The starting design is a nanobody set against a patch of helices and loops on its target, carboxymuconolactone decarboxylase. All structures and binding effects here are model predictions, and experiments might show something different.

Target sequence: MELSMDKGNKFVEETQSPESAAAWKKQLDEFAPGSSDWVVGAVFGGTYQREGLELRDRQMLNMAALAAMGGVEPQLTGHIKTAVDVAGMSKEEVAECFVHLMPYIGVPKTLAAMRCMKAALEG

Starting nanobody: QLQLVESGGGLVQAGGSMRLSCAASGTVPIDTMGWHRQAPGKQRELVAKIFFLKTKYDDSVKGRFTISRDNTKNTVYLQMNSLKVEDTAVYYCAALSLGRGIKEYWGQGTQVTVSS

Here is the predicted structure of the unmutated complex.
């Protein structure tokens, strides 16, 4: 698998506002300078550059993993925004993803995910 | 495959207006569409791009140019107002597909000439 800073930077530019990108890069880099480069190169310039999945598939997987993990509400909220704003999912489809997950993650984590959906789409 | 077909270029006097259109045909999902331009002897540069809910403009055209997209026809438009001689260039339509790795698609270009 190729890891590319150039492709990663382009992907971030095409999918995120400059303000949003700067915020999480700063959050990572303030504790460990240069650590945001790993996300750019390995995630956006790496796994996202593989041809096997569409953006929608990737966003559904990401939302499922984050909802199951719990305790990462800012990241889940951001990924819900991306699912709707960039990957073209409707609000109804996102809600159906979390309902589908309920047998696997339980009602409390499903309710937490629904709160993130409200924050992402109303706030 | 994805094909991009531009239309709308030509000659216009400074201060005038022009509208470019670009229609995409094909089965590849399109995430971003936009316009680039290349003046003689210069490198191709971004003019404007639109992705689902957001737009971005080069500072030199902000307030004068407006990009819009008709998703039902997979068509992007560039409305150019208050044209200047400096806007003279070949204008290229571009489309990006992001889901299966970044893939770029380009139109043939259309000449826009602004006379003083």
């Amino acid at each position: 698998m190729e890891l590319s800073m150039d492709k990663g930077n382009k992907f971030v530019e095409e999918t995120q506002s400059p303000e949003s990108a700067a915020a999480w890069k700063k959050q990572l880099d303030e504790f460990a300078p240069g650590s945001s480069d790993w996300v750019v190169g390995a995630v956006f310039g790496g796994t996202y550059q593989r041809e096997g999945l569409e953006l929608r598939d990737r966003q559904m997987l990401n939302m499922a993993a984050l909802a199951a993990m719990g305790g990462v509400e800012p990241q889940l909220t951001g990924h819900i925004k991306t699912a709707v704003d960039v990957a073209g999912m409707s609000k109804e489809e996102v809600a159906e993803c979390f309902v589908h997950l309920m047998p696997y993650i339980g009602v409390p984590k499903t309710l937490a995910a629904m709160r993130c959906m409200k924050a992402a789409l109303e706030g | 495959q994805l094909q991009l077909v531009e239309s709308g270029g030509g000659l216009v006097q400074a201060g005038g207006s022009m509208r470019l259109s670009c229609a995409a045909s094909g089965t590849v999902p399109i995430d971003t569409m936009g316009w680039h331009r290349q003046a003689p002897g210069k490198q191709r540069e971004l003019v404007a791009k639109i992705f689902f809910l957001k737009t971005k403009y080069d500072d030199s055209v902000k307030g004068r140019f407006t990009i819009s997209r008709d998703n039902t026809k997979n068509t992007v438009y560039l409305q150019m107002n208050s044209l200047k001689v400096e806007d003279t260039a070949v204008y290229y339509c571009a489309a990006l597909s992001l889901g299966r790795g970044i893939k770029e698609y380009w139109g043939q270009g259309t000449q826009v000439t602004v006379s003083s």

Residues are numbered sequentially along each chain, not by an antibody scheme. The binder's CDR3 loop makes most of the contacts, laying L96, L98 and I102 along the target helix bearing K10, F11 and E14, while its R100 and K103 reach an acidic target loop. CDR1 and CDR2 meet target E13 and E14, and CDR2 also rests against target D85. Each candidate is made from, and compared with, the working design, meaning the best one so far.

## Position 98

What does L to V at position 98 do? The modelled interaction gets much weaker. This CDR3 leucine lies against target F11 and E14, and with valine the binder cannot be placed reliably. The shorter, beta-branched side chain may fail to reach the helix.

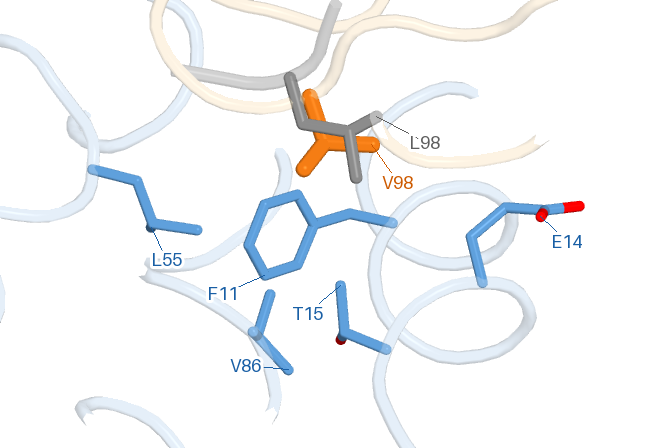
L to V at position 98 near target F11 and E14, with the old side chain gray, the new one orange and target residues blue. Dashes in these pictures mark polar contacts in a single prediction; the text follows the consensus of the predictions, so the two can differ.

## Position 100

How does R to G at position 100 fare? It gives a poorer predicted binder, with no dependable pose. In CDR3, the arginine forms a salt bridge with target E54 and hydrogen bonds to the backbone of target E51 and G52. Glycine has no side chain to offer this acidic loop, which probably explains the loss.

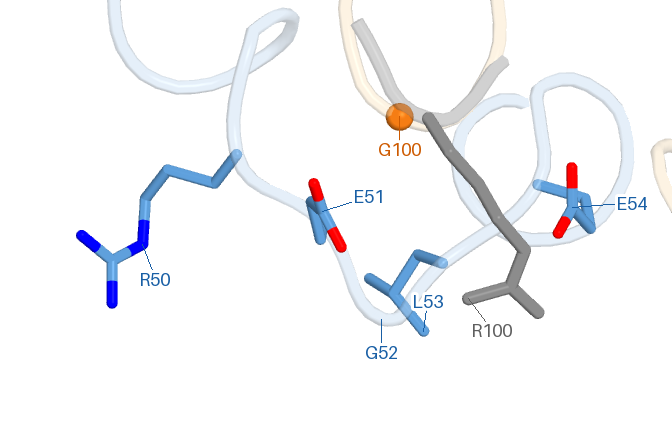
R to G at position 100, beside target E51, G52 and E54.

## Positions 96, 98 and 100

What about L to E at position 96, L to V at position 98 and R to D at position 100? This candidate is a far poorer predicted binder, and its placement is uncertain. The CDR3 edits put acids where L96 met target K10 and E14 and where R100 met target E51 and E54. Repulsion from the glutamates is plausible, though the valine is very costly even alone.

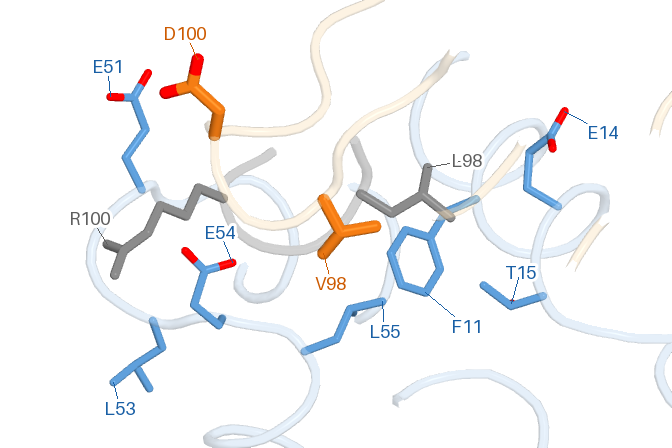
R to D at position 100 and L to V at position 98, laid onto the earlier pose near target F11, E14, E51 and E54.

## Position 99

What follows from G to L at position 99? The modelled interaction weakens. The CDR3 glycine hydrogen bonds through its backbone to target R58. A branched hydrocarbon may fit this spot badly, but there is no trustworthy pose to confirm that.

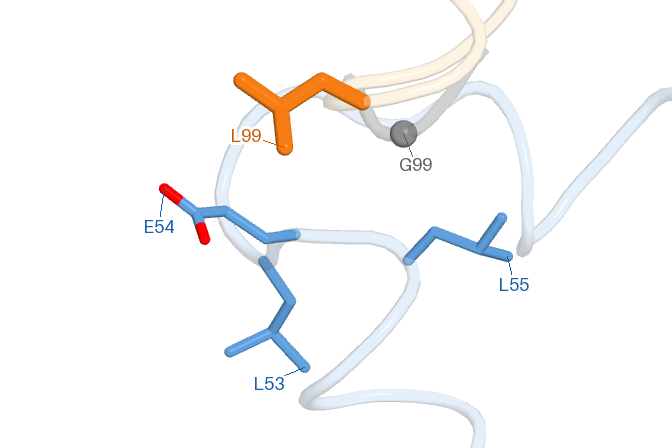
G to L at position 99, beside target L53, E54 and L55.

## Positions 54, 99 and 103

How do K to N at position 54, G to I at position 99 and K to R at position 103 work together? They make a much poorer predicted binder. Beforehand, K54 in CDR2 grazes target S17, while in CDR3 G99 bonds to target R58 and K103 pairs with target E51. The candidate has no clear placement, so the loss cannot be traced to one edit.

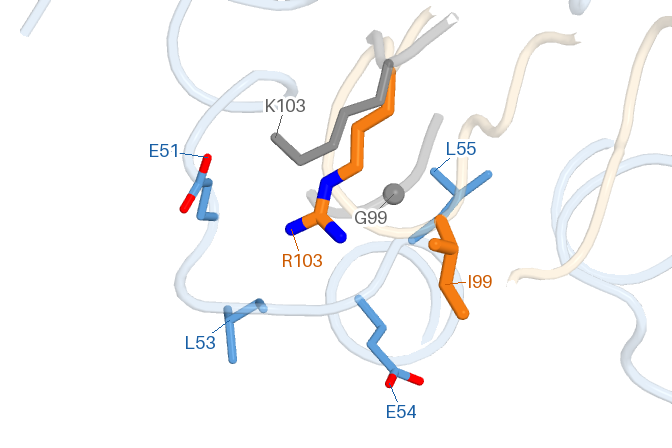
G to I at position 99 and K to R at position 103, near target E51, E54 and L55.

## Positions 51, 52 and 99

What happens with F to I at position 51, F to L at position 52 and G to K at position 99? Predicted binding is about unchanged, so the starting design stays. In CDR2, I51 meets target V86, whereas F51 only brushed target E14. Binder L52 keeps contact with target D85 but loses G88, and binder K54 gains a salt bridge to D85. In CDR3, position 99 trades its backbone bond to target R58 for one to L55. These gains and losses may cancel.

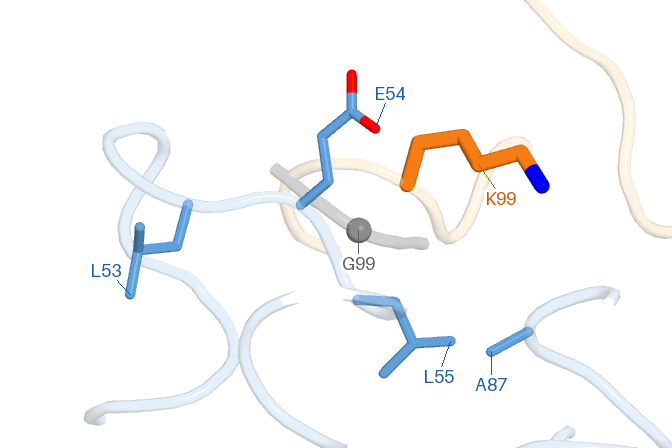
G to K at position 99, among target L53, E54, L55 and A87.

## Position 99

What does G to S at position 99 bring? The result is a poorer predicted binder. No reliable pose shows what becomes of the backbone bond to target R58, so the cause is unclear. Serine is small, which makes bulk alone an unlikely explanation.

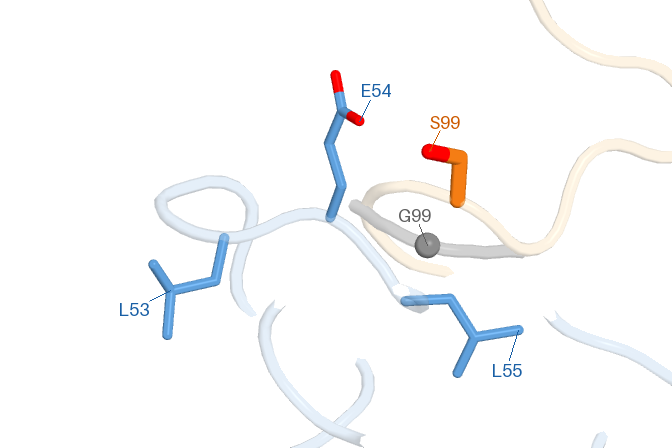
G to S at position 99, next to target L53, E54 and L55.

## Positions 52, 53 and 99

How does a candidate with F to L at position 52, L to A at position 53 and G to E at position 99 compare? Its modelled interaction is weaker, and its pose is unresolved. The CDR2 edits shrink side chains that rest on target D85, and the glutamate brings negative charge near target E54. Either could contribute.

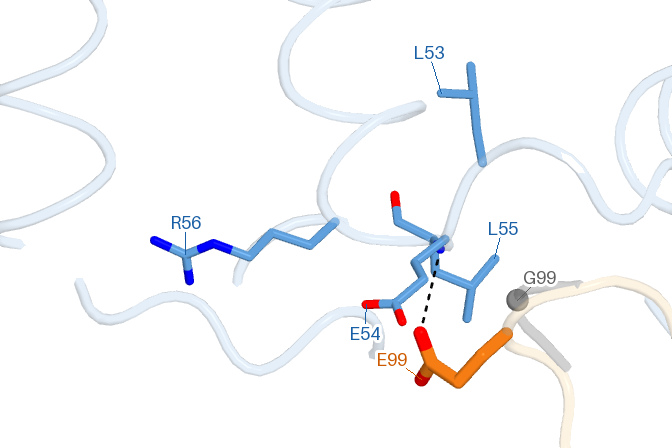
G to E at position 99, near target E54, L55 and R56.

## Position 31

What comes of D to H at position 31? The modelled interaction gets stronger, and this becomes the working design. The CDR1 aspartate hardly reaches target L55 and V86, whereas histidine settles against both. A largely neutral ring probably suits these hydrophobic residues better than a carboxylate. Elsewhere, binder F52 gains contact with target T15, and binder E104 loses its salt bridge to target K10.

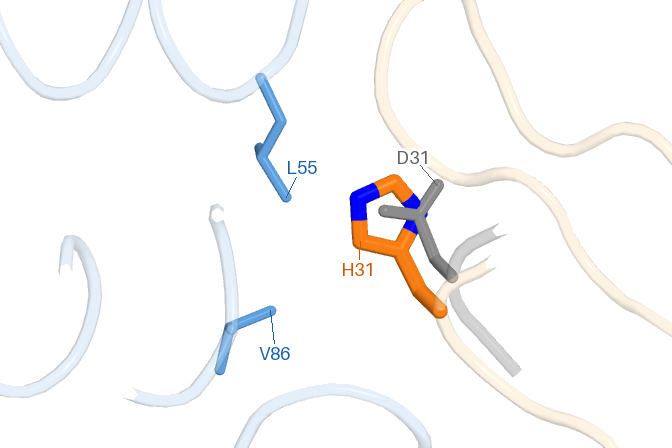
D to H at position 31, beside target L55 and V86.

## Position 99

With H31 in place, what does G to N at position 99 do? It gives a better predicted binder and is carried forward. In place of glycine's bond to target R58, asparagine rests on target E54 and hydrogen bonds to the backbone of target L55 through both its main chain and its side chain. The amide may offer a reach and bonding geometry that leucine and serine lack, although those were tried without H31. Binder H31 and K54 also gain bonds to the target backbone, at V86 and Q16 respectively, while binder G101 loses one at target Y48.

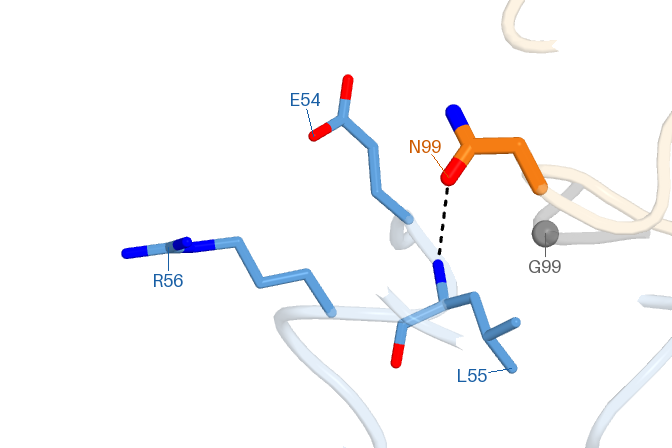
G to N at position 99, with target E54, L55 and R56.

## Position 52

What is the effect of F to G at position 52? The modelled interaction holds about level, and the edit is not kept. The CDR2 ring's contact with target D85 disappears, as does the bond from binder K54 to target Q16, suggesting that neither contributes much.

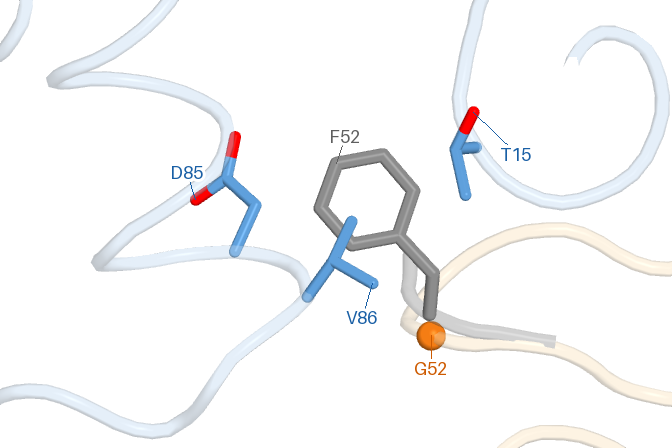
F to G at position 52, near target T15, D85 and V86.

## Position 32

How does T to V at position 32 turn out? The candidate is a far poorer predicted binder. The CDR1 threonine hydrogen bonds to target E14, while valine, similar in shape but lacking the hydroxyl, only skims it. Binder H31, K49 and K54 also lose polar links to target V86, E13 and Q16 respectively, so the cost may reflect a wider loosening in this setting.

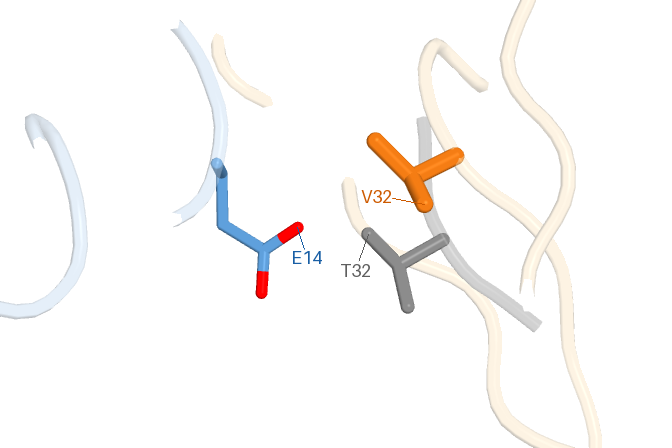
T to V at position 32, beside target E14.

## Positions 52, 96 and 100

What about F to R at position 52, L to Y at position 96 and R to Y at position 100? The modelled interaction gets much weaker. In CDR2, R52 adds a hydrogen bond to the backbone of target D85. In CDR3, however, Y96 loses leucine's fit against target K10 and E14, and Y100 replaces the salt bridge to target E54 with a hydrogen bond. Binder N99 also loses its side-chain bond to target L55. The CDR3 losses are a plausible cause, but no edit is isolated.

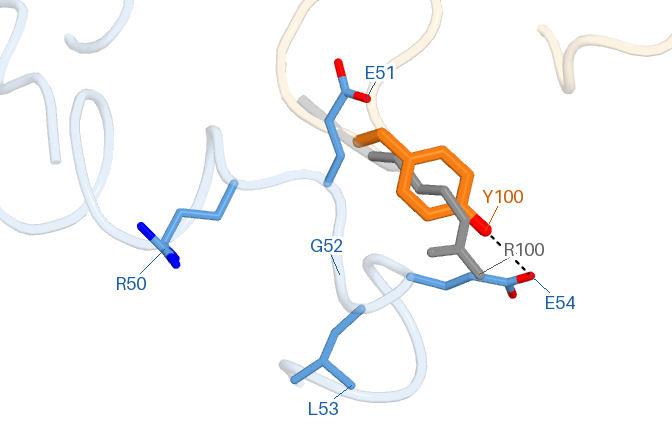
R to Y at position 100, by target E51, L53 and E54.

## Position 51

What does F to S at position 51 change? Predicted binding stays much the same, and the working design stands. Serine gives up the CDR2 ring's contact with target E14, while nearby binder L53 gains contact with target Q16 and S17, perhaps compensating.

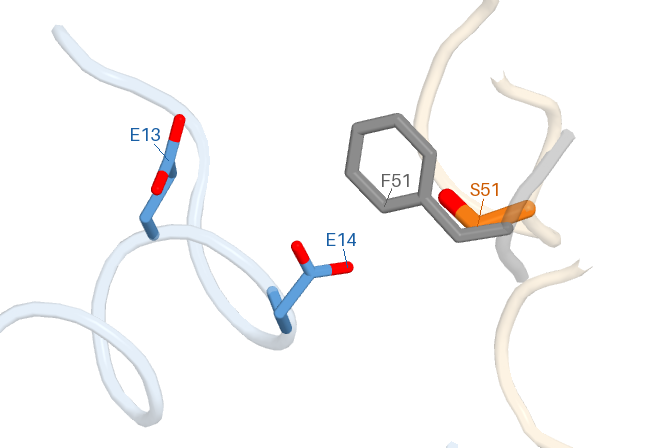
F to S at position 51, near target E13 and E14.

## Positions 32, 51 and 54

How do T to V at position 32, F to S at position 51 and K to G at position 54 combine? The modelled interaction strengthens, and all three enter the working design. Binder V32 now sits against target E14 in place of threonine's hydrogen bond. In CDR2, S51 scarcely meets E14 and G54 drops lysine's bond to target Q16, but binder L53 gains contact with both, and binder F52 with target T15.

Alone, the valine is very costly and the serine neutral, and the glycine is not tried separately. Smaller CDR2 side chains may let the loops settle in a way that suits valine, but the gain belongs to the combination.

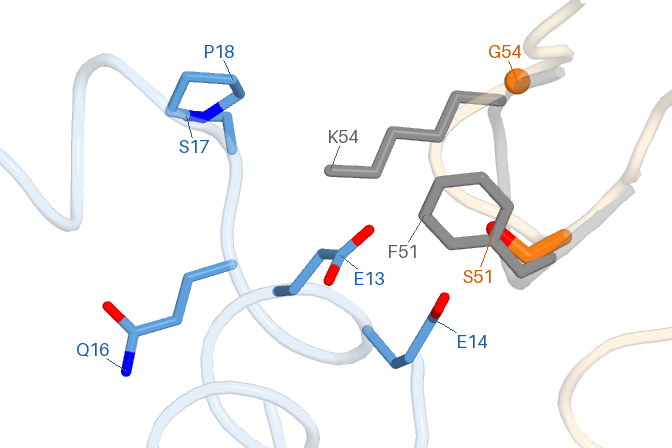
K to G at position 54 and F to S at position 51, near target E14, Q16 and S17.

## Position 32

What follows from V to N at position 32? It makes a poorer predicted binder, so valine stays. Asparagine hydrogen bonds to target E14, but binder L53 loses contact with that residue, and binder K103 no longer lies snugly against target E51. The new bond apparently does not repay the lost packing.

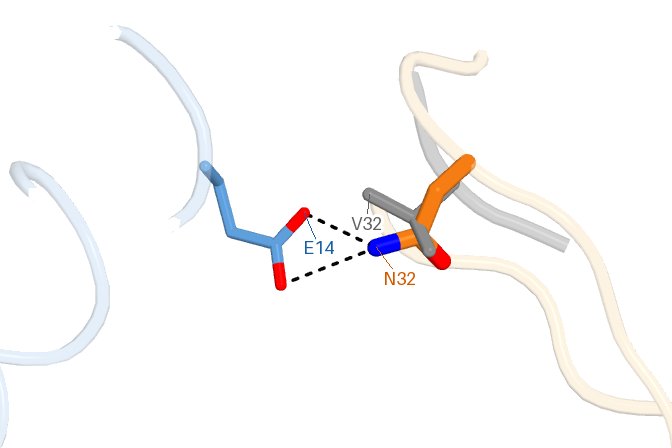
V to N at position 32, next to target E14.

## The overall best design

Which design ranks highest? It carries H31, V32, S51, G54 and N99, and is a far better predicted binder than the start, with a confidently modelled interface.

Final nanobody: QLQLVESGGGLVQAGGSMRLSCAASGTVPIHVMGWHRQAPGKQRELVAKISFLGTKYDDSVKGRFTISRDNTKNTVYLQMNSLKVEDTAVYYCAALSLNRGIKEYWGQGTQVTVSS

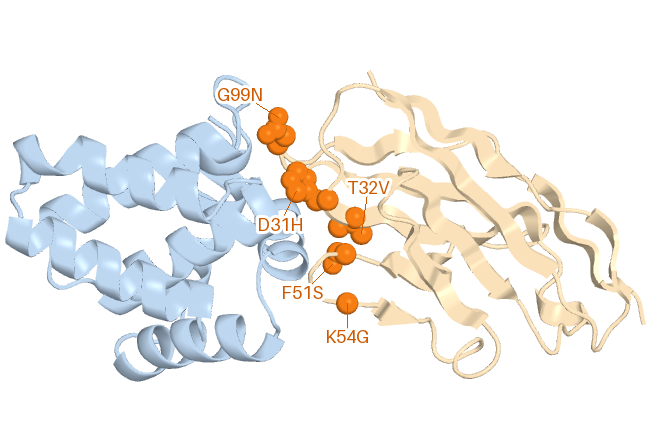
The whole final complex, with the target pale blue, the binder pale orange and side chains that differ from the start as orange spheres.

## What the target wants

What do the predictions favor? In CDR3, they favor leucine at 98 against target F11 and arginine at 100 against the acidic loop around target E54. Asparagine is preferred at 99, where it bonds to the backbone of target L55. Binder L96 and I102 pack along the helix, and binder K49, K56 and K103 pair with target glutamates, though none of these is edited alone.

In CDR1, the predictions favor histidine over aspartate at 31, beside target V86. Position 32 depends on its neighbors: threonine is preferred with binder F51 and K54, while valine does well alongside the smaller S51 and G54. Either CDR2 ring, at 51 or 52, can be removed with little predicted cost.

The predictions argue against valine at 98, glycine at 100, leucine or serine at 99, and asparagine in place of V32. Acids facing the target's glutamates and tyrosines at 96 and 100 also look best avoided, although that evidence comes only from combined edits.